Researcher: The target is the Spo0E like sporulation regulatory protein from Methylomusa anaerophila.

Target sequence: MLLILYLQVVFKESVILTMEKLQLLERIHKLASIVHSEDLKDFNLTEESIQEIRKALDALTEKYITCYC

Starting minibinder: SERKIRDLMDLAFLMFEDAYEAVQEAKSGSSSSAIEQKIERLGNTLIEILRNLFKKMKEEGEEEIYREFISTYNSFSDEKKRVFLHYILKALQ

The two are predicted to dock like this:
């Protein structure tokens, strides 16, 4: 009984971690797609805001590397 | 074009995710000058994106993008909605 309950908890946590990893990859992919496109310059954003967007991509990438690699 | 406005909407929600995570970190008692400055910078960037998005949606009448924006907002928890609404209201000023 306790072993089966433990295995159920461990399996559920493994699935949750995998979903979190894939969600972070999706955020990185979508943000990188926008940052590296010509669309970014068409949004009438200040250079300060463009720099914040680029920093956000870098921070997400670093988070992925440190948490899942 | 519709694609560009959709990308701008996607950018708004992507930057909001970062801002929301920083707000939640500050609430957990991990608040610092660095975290508060990060919230301010991310918030200012998000407000700018939202202003441009709302302007384009109004000018071009993109009903499907408006519905997607509302649908995404409605998918948020009550607390997440409250935080996002703060930025929406700032952008509408």
């Amino acid at each position: 009984m306790l072993l089966i309950l433990y295995l159920q908890v461990v399996f559920k946590e493994s699935v949750i971690l995998t979903m979190e990893k894939l969600q972070l990859l999706e955020r990185i992919h979508k943000l990188a797609s926008i940052v590296h496109s010509e669309d970014l310059k068409d949004f009438n954003l200040t250079e300060e805001s463009i720099q914040e967007i680029r920093k956000a991509l870098d921070a997400l990438t670093e988070k992925y590397i440190t948490c899942y690699c | 074009s519709e694609r560009k406005i959709r990308d701008l909407m996607d950018l708004a929600f992507l930057m909001f995710e970062d801002a929301y995570e920083a707000v939640q970190e500050a609430k957990s008692g991990s608040s610092s000058s660095a975290i508060e400055q990060k919230i301010e910078r991310l918030g200012n960037t998000l407000i700018e994106i939202l202003r441009n998005l709302f302007k384009k949606m109004k000018e071009e009448g993109e009903e499907e993008i408006y519905r997607e924006f509302i649908s995404t907002y409605n998918s948020f928890s009550d607390e997440k909605k409250r935080v996002f609404l703060h930025y929406i209201l700032k952008a509408l000023q």

The structures, and every verdict on whether binding rises, falls or holds, come from computation rather than measurement.

Does Glu17Lys+Thr45Ala+Asn52Leu reduce the binder's affinity for the target?

Modeller: Yes, predicted affinity drops sharply. Thr45, on binder helix 2, rests against the target's Ser49, Glu52 and Ile53, while Glu17 and Asn52 only graze the target. Alanine may leave a gap, but the variant has no reliable bound structure, and no single mutation can be blamed.

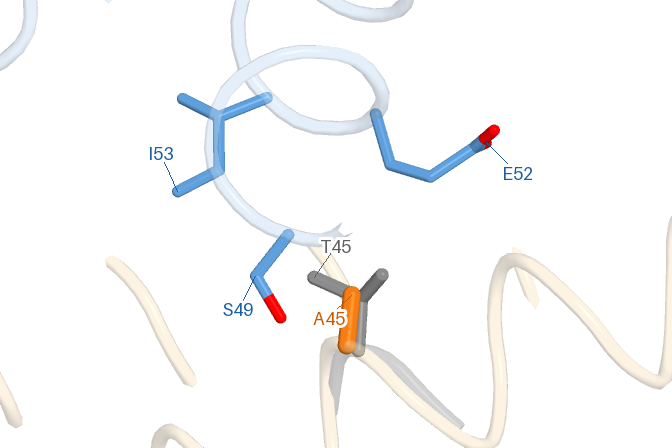
Thr45Ala beside target Ser49, Glu52 and Ile53, with the old side chain gray, the new one orange and target residues blue. Throughout, dashed lines are the polar contacts of just the one model drawn; the text goes by what most predictions agree on, which may be fewer bonds.

Researcher: Is the Glu21Val+Thr45Ile+Glu48Gln variant going to bind worse?

Modeller: Yes, far worse in the prediction, again with no dependable placement on the target. Valine cannot keep Glu21's salt bridge to target Arg27, and glutamine removes the charge from Glu48, which hydrogen-bonds to target Thr46 and Ser49. Either could matter, as could the bulkier isoleucine.

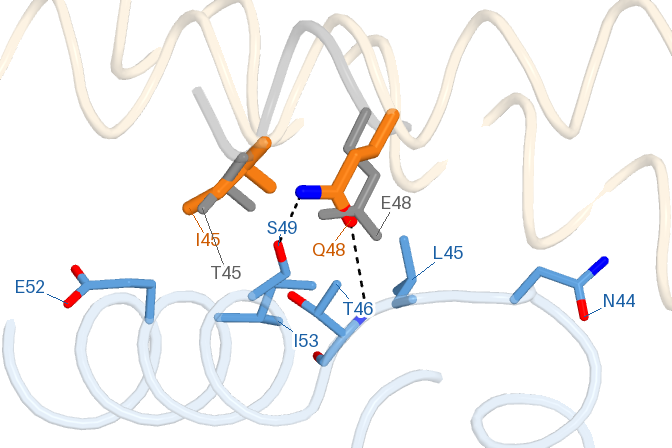
Glu48Gln and Thr45Ile near target Leu45, Thr46, Ser49, Glu52 and Ile53.

Researcher: Does Ile49Leu make the binder bind better?

Modeller: No, it is predicted to bind much worse. Both side chains reach from helix 2 to target Leu45, so the contacts don't explain the loss. Isoleucine's branching may simply fit better.

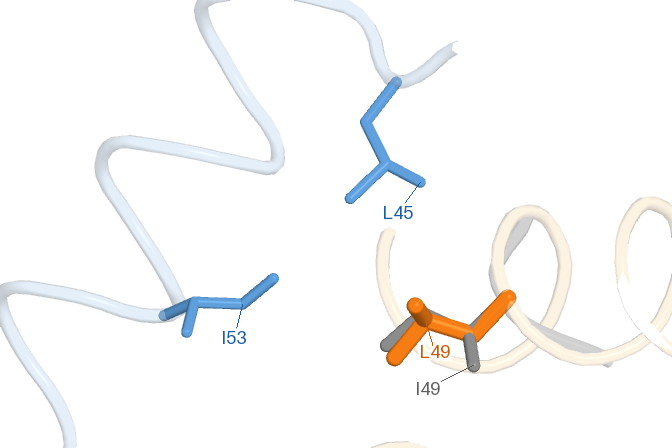
Ile49Leu with target Leu45 and Ile53.

Researcher: If Glu48Lys were made, would binding suffer?

Modeller: Yes, modelled binding would suffer badly. Glutamate lies against target Leu45 and Thr46, hydrogen-bonding to Thr46's backbone and to the Thr46 and Ser49 side chains. Lysine only brushes them. This spot, where a target loop enters a helix, probably needs a hydrogen-bond acceptor, which lysine's side chain is not.

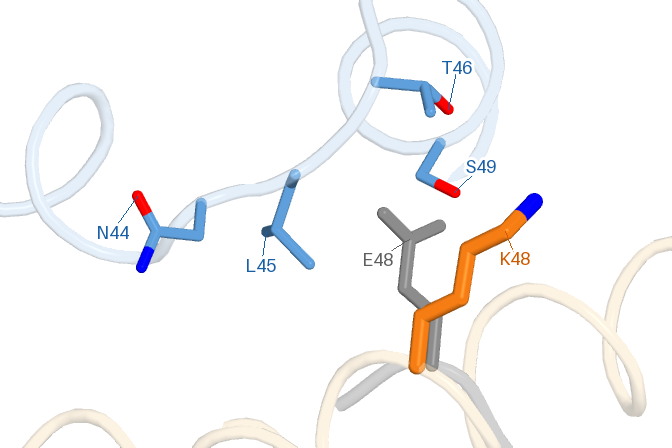
Glu48Lys with target Asn44, Leu45, Thr46 and Ser49.

Researcher: Does Asp7Arg reduce affinity?

Modeller: No, it raises predicted affinity. Asp7, on binder helix 1, touches target Ile34 but sits near the similarly charged Asp39. Arginine keeps the Ile34 contact and forms a salt bridge with Asp39, apparently turning repulsion into attraction. This becomes the best design so far, and the next step builds on it.

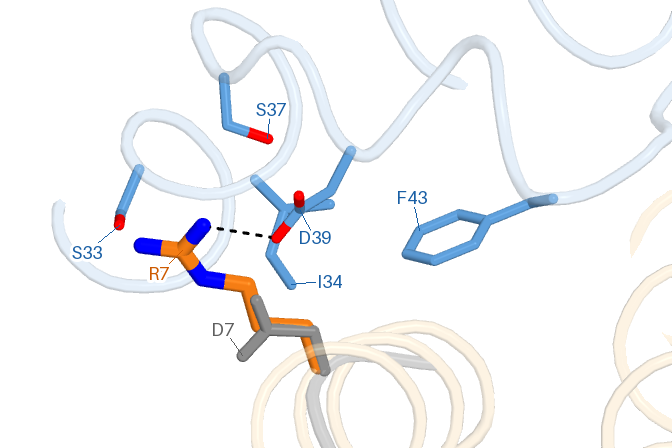
Asp7Arg with target Ile34, Ser37, Asp39 and Phe43.

Researcher: Is Leu8Ser+Leu14Phe+Glu21Gln going to bind worse?

Modeller: Yes, the prediction is far worse. On helix 1, serine still meets target Phe43 but offers little hydrophobic surface, and phenylalanine keeps Leu14's neighbours, target Arg27, Lys30 and Leu31. Target Arg27 loses its salt bridges to both Glu21 and Asp18. Helix 2 gains contacts with target Ser49 and Phe43 but loses some with Leu45, and the causes can't be separated.

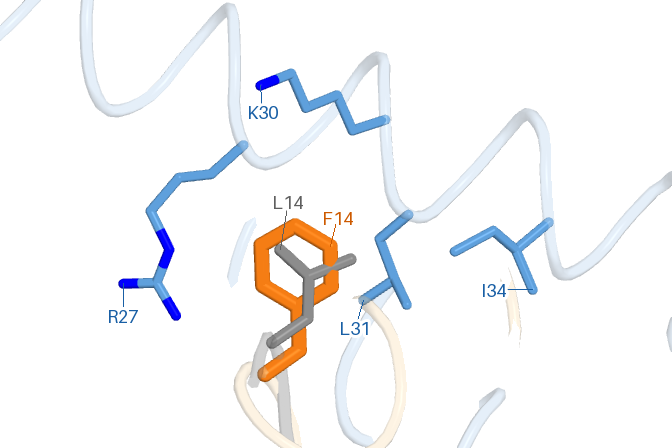
Leu14Phe with target Arg27, Lys30, Leu31 and Ile34.

Researcher: Does Ile5Leu improve binding?

Modeller: No, computed binding stays about the same. Neither side chain at this helix 1 position makes lasting contact with the target. Ile5 stays.

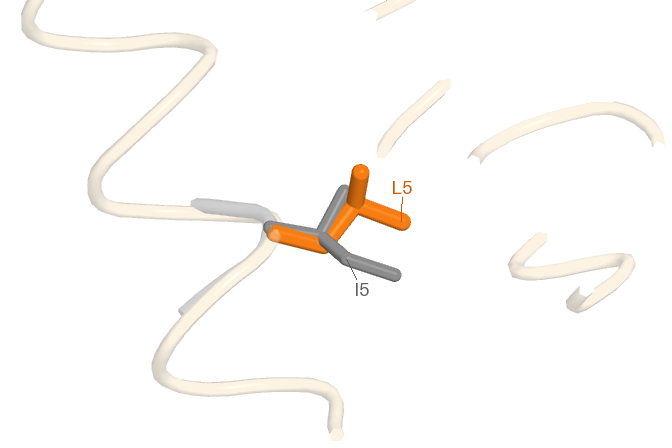
Ile5Leu, with no target residue close enough to draw.

Researcher: With Leu8Ala+Asp18Glu+Arg41Asn, would binding suffer?

Modeller: Yes, it is expected to. Alanine presents less surface to target Phe43, and asparagine on helix 2 loses Arg41's salt bridge to target Glu52, though it also removes a positive charge near target Lys55. Glu18 keeps the bridge to target Arg27 and reaches Leu60. That gain and new hydrogen bonds from binder Arg7 and Asn52 apparently don't compensate.

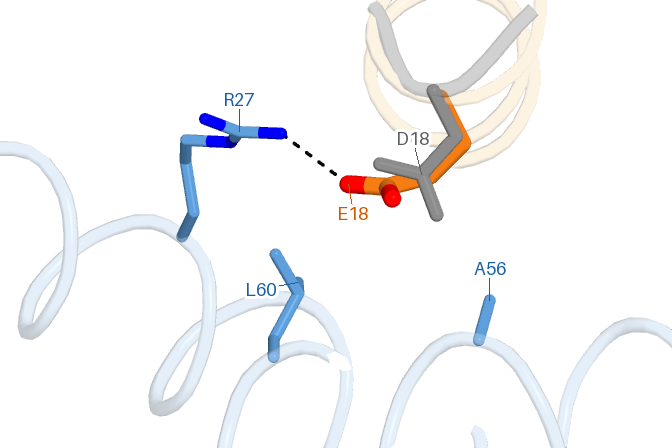
Asp18Glu with target Arg27, Ala56 and Leu60.

Researcher: Does Leu8Ile reduce affinity?

Modeller: Yes, the model has it falling. Isoleucine still touches target Phe43, so no lost contact accounts for this. Leucine's shape may suit the aromatic ring better.

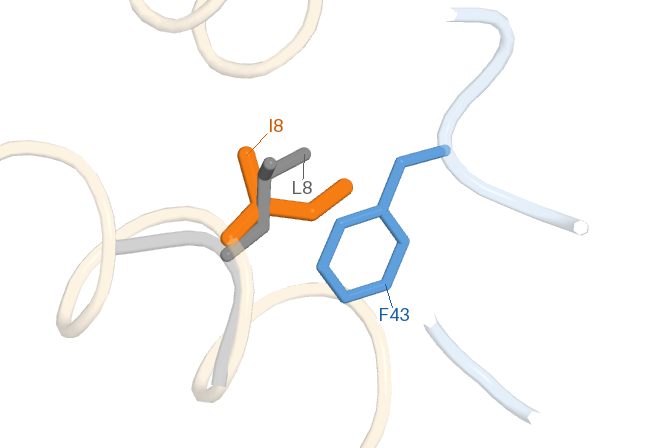
Leu8Ile with target Phe43.

Researcher: Is Asp10Ser going to bind worse?

Modeller: No, about equally by prediction. Either residue only skims target Ile34 from helix 1, so the charge seems unimportant here. Asp10 is retained.

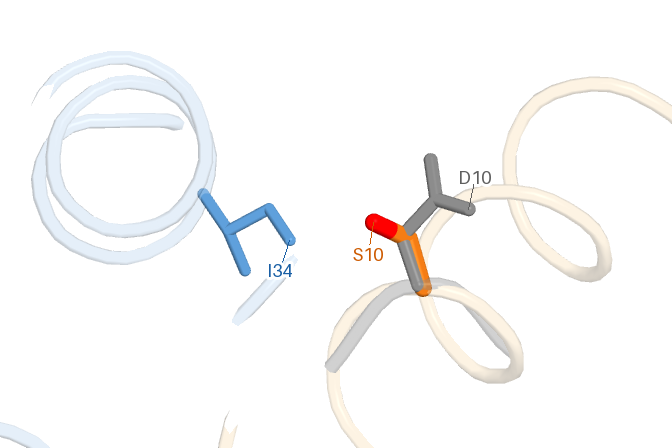
Asp10Ser with target Ile34.

Researcher: Does Leu14Ile make it bind better?

Modeller: No, predicted binding is worse. Leucine spans target Arg27, Lys30 and Leu31, whereas isoleucine loses Arg27. Branching nearer the backbone probably spoils the fit, despite a new hydrogen bond from binder Asn52 to the backbone of target Phe43.

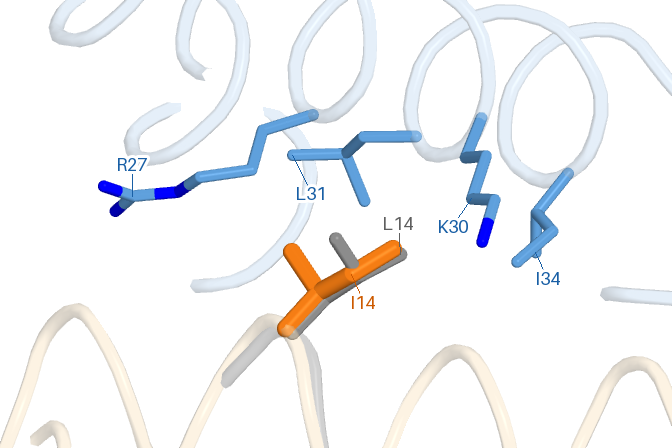
Leu14Ile with target Arg27, Lys30, Leu31 and Ile34.

Researcher: If Leu8Met+Leu11Ile+Glu21Gln were made, would binding suffer?

Modeller: Yes, heavily, according to the model. Met8 still meets target Phe43, and Ile11 keeps the hydrophobic patch of target Ile34, Phe43 and Ile53. But Gln21 gives up the Arg27 salt bridge, and binder Thr45 slips off Ile53. Altered packing and the lost charge may both contribute.

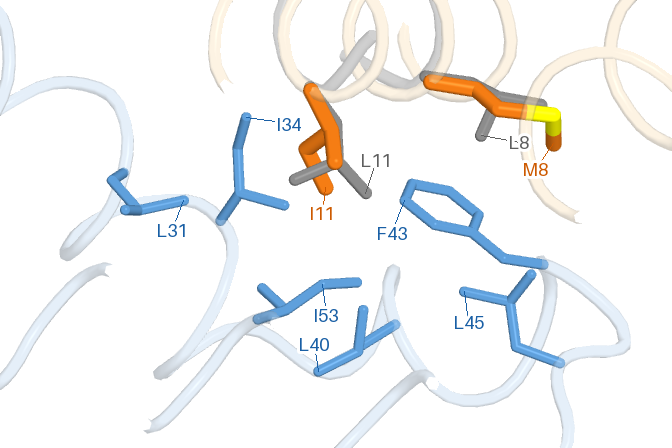
Leu11Ile and Leu8Met near target Leu31, Ile34, Phe43 and Ile53.

Researcher: Does Arg7Val+Thr45Arg+Glu48Asn reduce affinity?

Modeller: Yes, the predicted drop is large, and no trustworthy complex emerges. Valine cannot bridge to target Asp39, arginine may crowd Thr45's place beside target Ile53, and asparagine removes the charge facing target Thr46 and Ser49. These remain guesses without a structure.

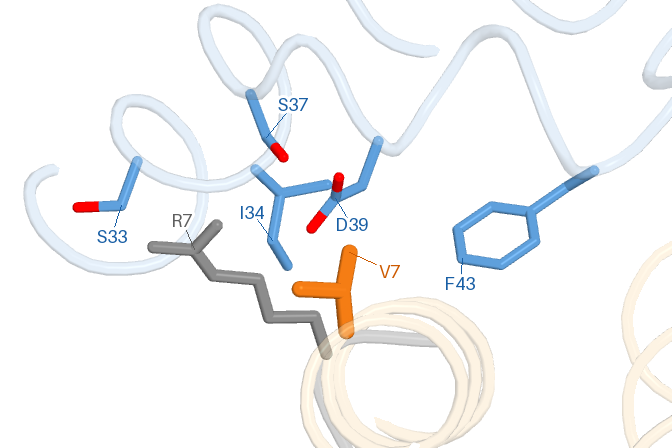
Arg7Val with target Ile34, Ser37, Asp39 and Phe43.

Researcher: Is Met15Ile+Asp18Ser+Glu48Asp going to bind worse?

Modeller: No, it is predicted to bind better. The shorter Asp48 keeps the hydrogen bonds to target Thr46 and Ser49 and now nestles against Ser49 as well as Leu45, while binder Asn52 settles against target Asn44. On helix 1, Ile15 keeps target Ile53 but loses Ala56, and Ser18 gives up its salt bridge to Arg27. A snugger helix 2 might outweigh those losses, but no mutation is tested alone. All three carry forward in the best design so far.

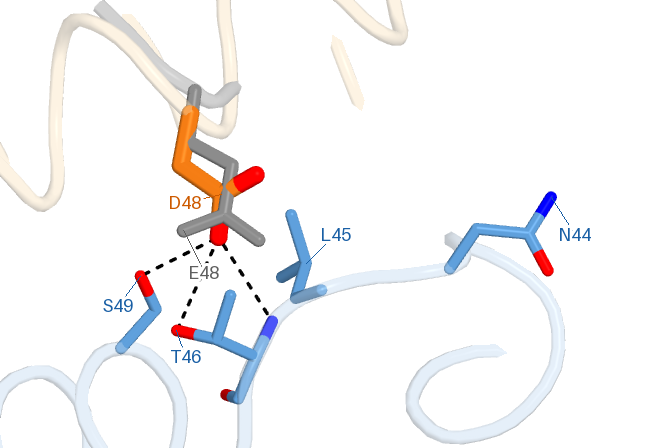
Glu48Asp with target Asn44, Leu45, Thr46 and Ser49.

Researcher: Does Ile88Val improve binding?

Modeller: No, modelled binding is about unchanged. Neither residue engages the target from this position on helix 4, and the mutation isn't kept.

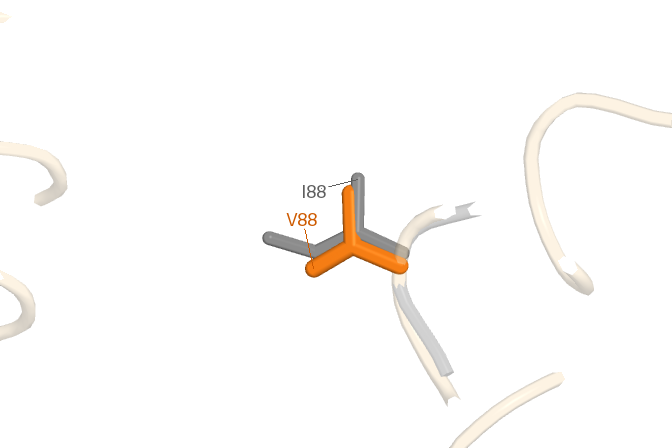
Ile88Val, with no target residue near enough to show.

Researcher: With Glu21Lys, would binding suffer?

Modeller: Yes, predicted binding would weaken. Glutamate's salt bridge to target Arg27 gives way to a positive charge near both Arg27 and Lys63. This basic patch appears to favor an acidic partner, consistent with the losses in the variants containing Val21 or Gln21.

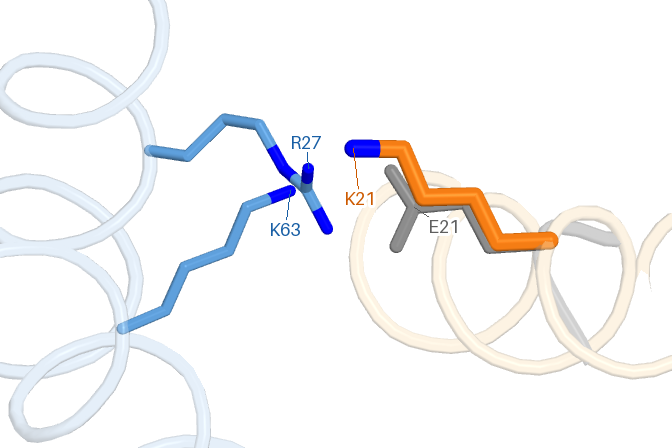
Glu21Lys with target Arg27 and Lys63.

Researcher: Does Asn44Asp in the binder reduce affinity?

Modeller: No, computed affinity is roughly as before. Asparagine on helix 2 only grazes target Ser49, and aspartate makes no stable contact, so little is at stake. The asparagine stays.

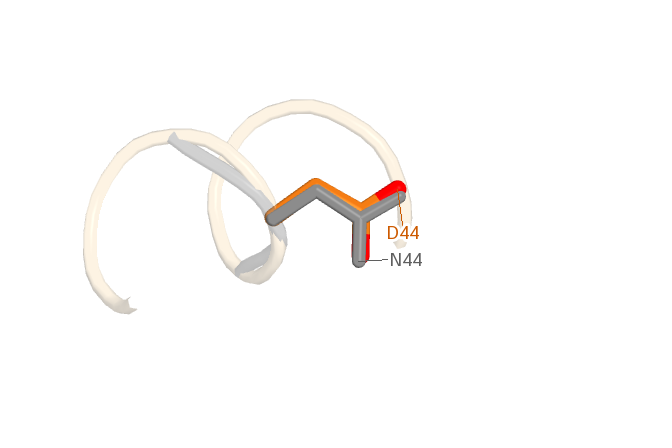
Binder Asn44Asp, with no target residue within drawing range.

Researcher: Is Leu8Phe+Leu42Ile+Thr45Ile going to bind worse?

Modeller: Yes, far worse in the model. Phe8 reaches target Leu45 as well as Phe43, Ile45 loses target Ser49, and binder position 42 stays off the interface. Binder Arg7, Ile15 and Arg41 also lose packing against target Asp39, Ile53 and Glu52, respectively. The larger side chains may wedge the surfaces apart.

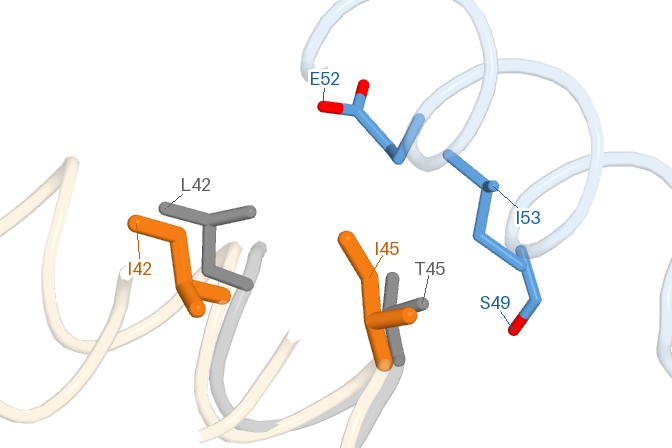
Thr45Ile and Leu42Ile, with target Ser49, Glu52 and Ile53.

Researcher: Which design is best overall?

Modeller: The one carrying Asp7Arg+Met15Ile+Asp18Ser+Glu48Asp. It is predicted to bind far better than the start, with a confidently modelled interface.

Final sequence: SERKIRRLMDLAFLIFESAYEAVQEAKSGSSSSAIEQKIERLGNTLIDILRNLFKKMKEEGEEEIYREFISTYNSFSDEKKRVFLHYILKALQ

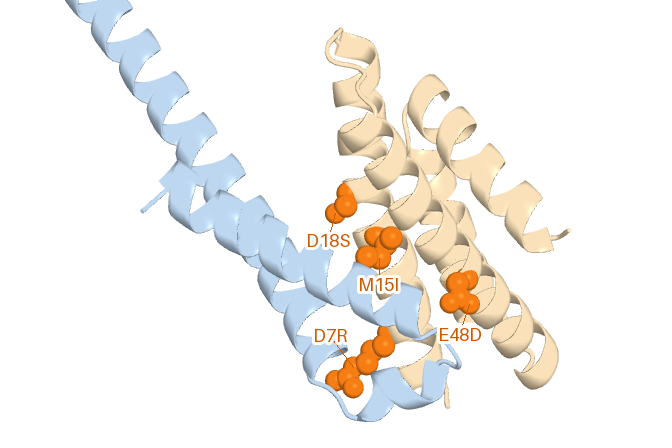
The final complex, with the target pale blue, the binder pale orange and side chains that differ from the start as orange spheres.

Researcher: What does this target want from a binder?

Modeller: The predictions favor a closely fitted hydrophobic core flanked by complementary charges. On binder helix 1, Leu8, Leu11, Leu14 and Ile15 cover target Leu31, Ile34, Phe43 and Ile53. On helix 2, Ile49 meets target Leu45, and the small, polar Thr45 fits against target Ser49, Glu52 and Ile53. Every variant altering that threonine fares badly, though always alongside other mutations.

Around this core, the model favors arginine at binder position 7 facing target Asp39, and glutamate at 21 facing Arg27. Binder Arg3, Lys4 and Arg41 supply further salt bridges, to target Asp39, Asp42 and Glu52. Position 48 appears to need a carboxylate accepting hydrogen bonds from target Thr46 and Ser49, with aspartate in the best design.

The predictions argue against lysine at binder positions 21 or 48, an acid at 7, and even swaps between leucine and isoleucine at 8, 14 and 49. The mutations tried at peripheral positions 5, 10, 44 and 88 make little predicted difference.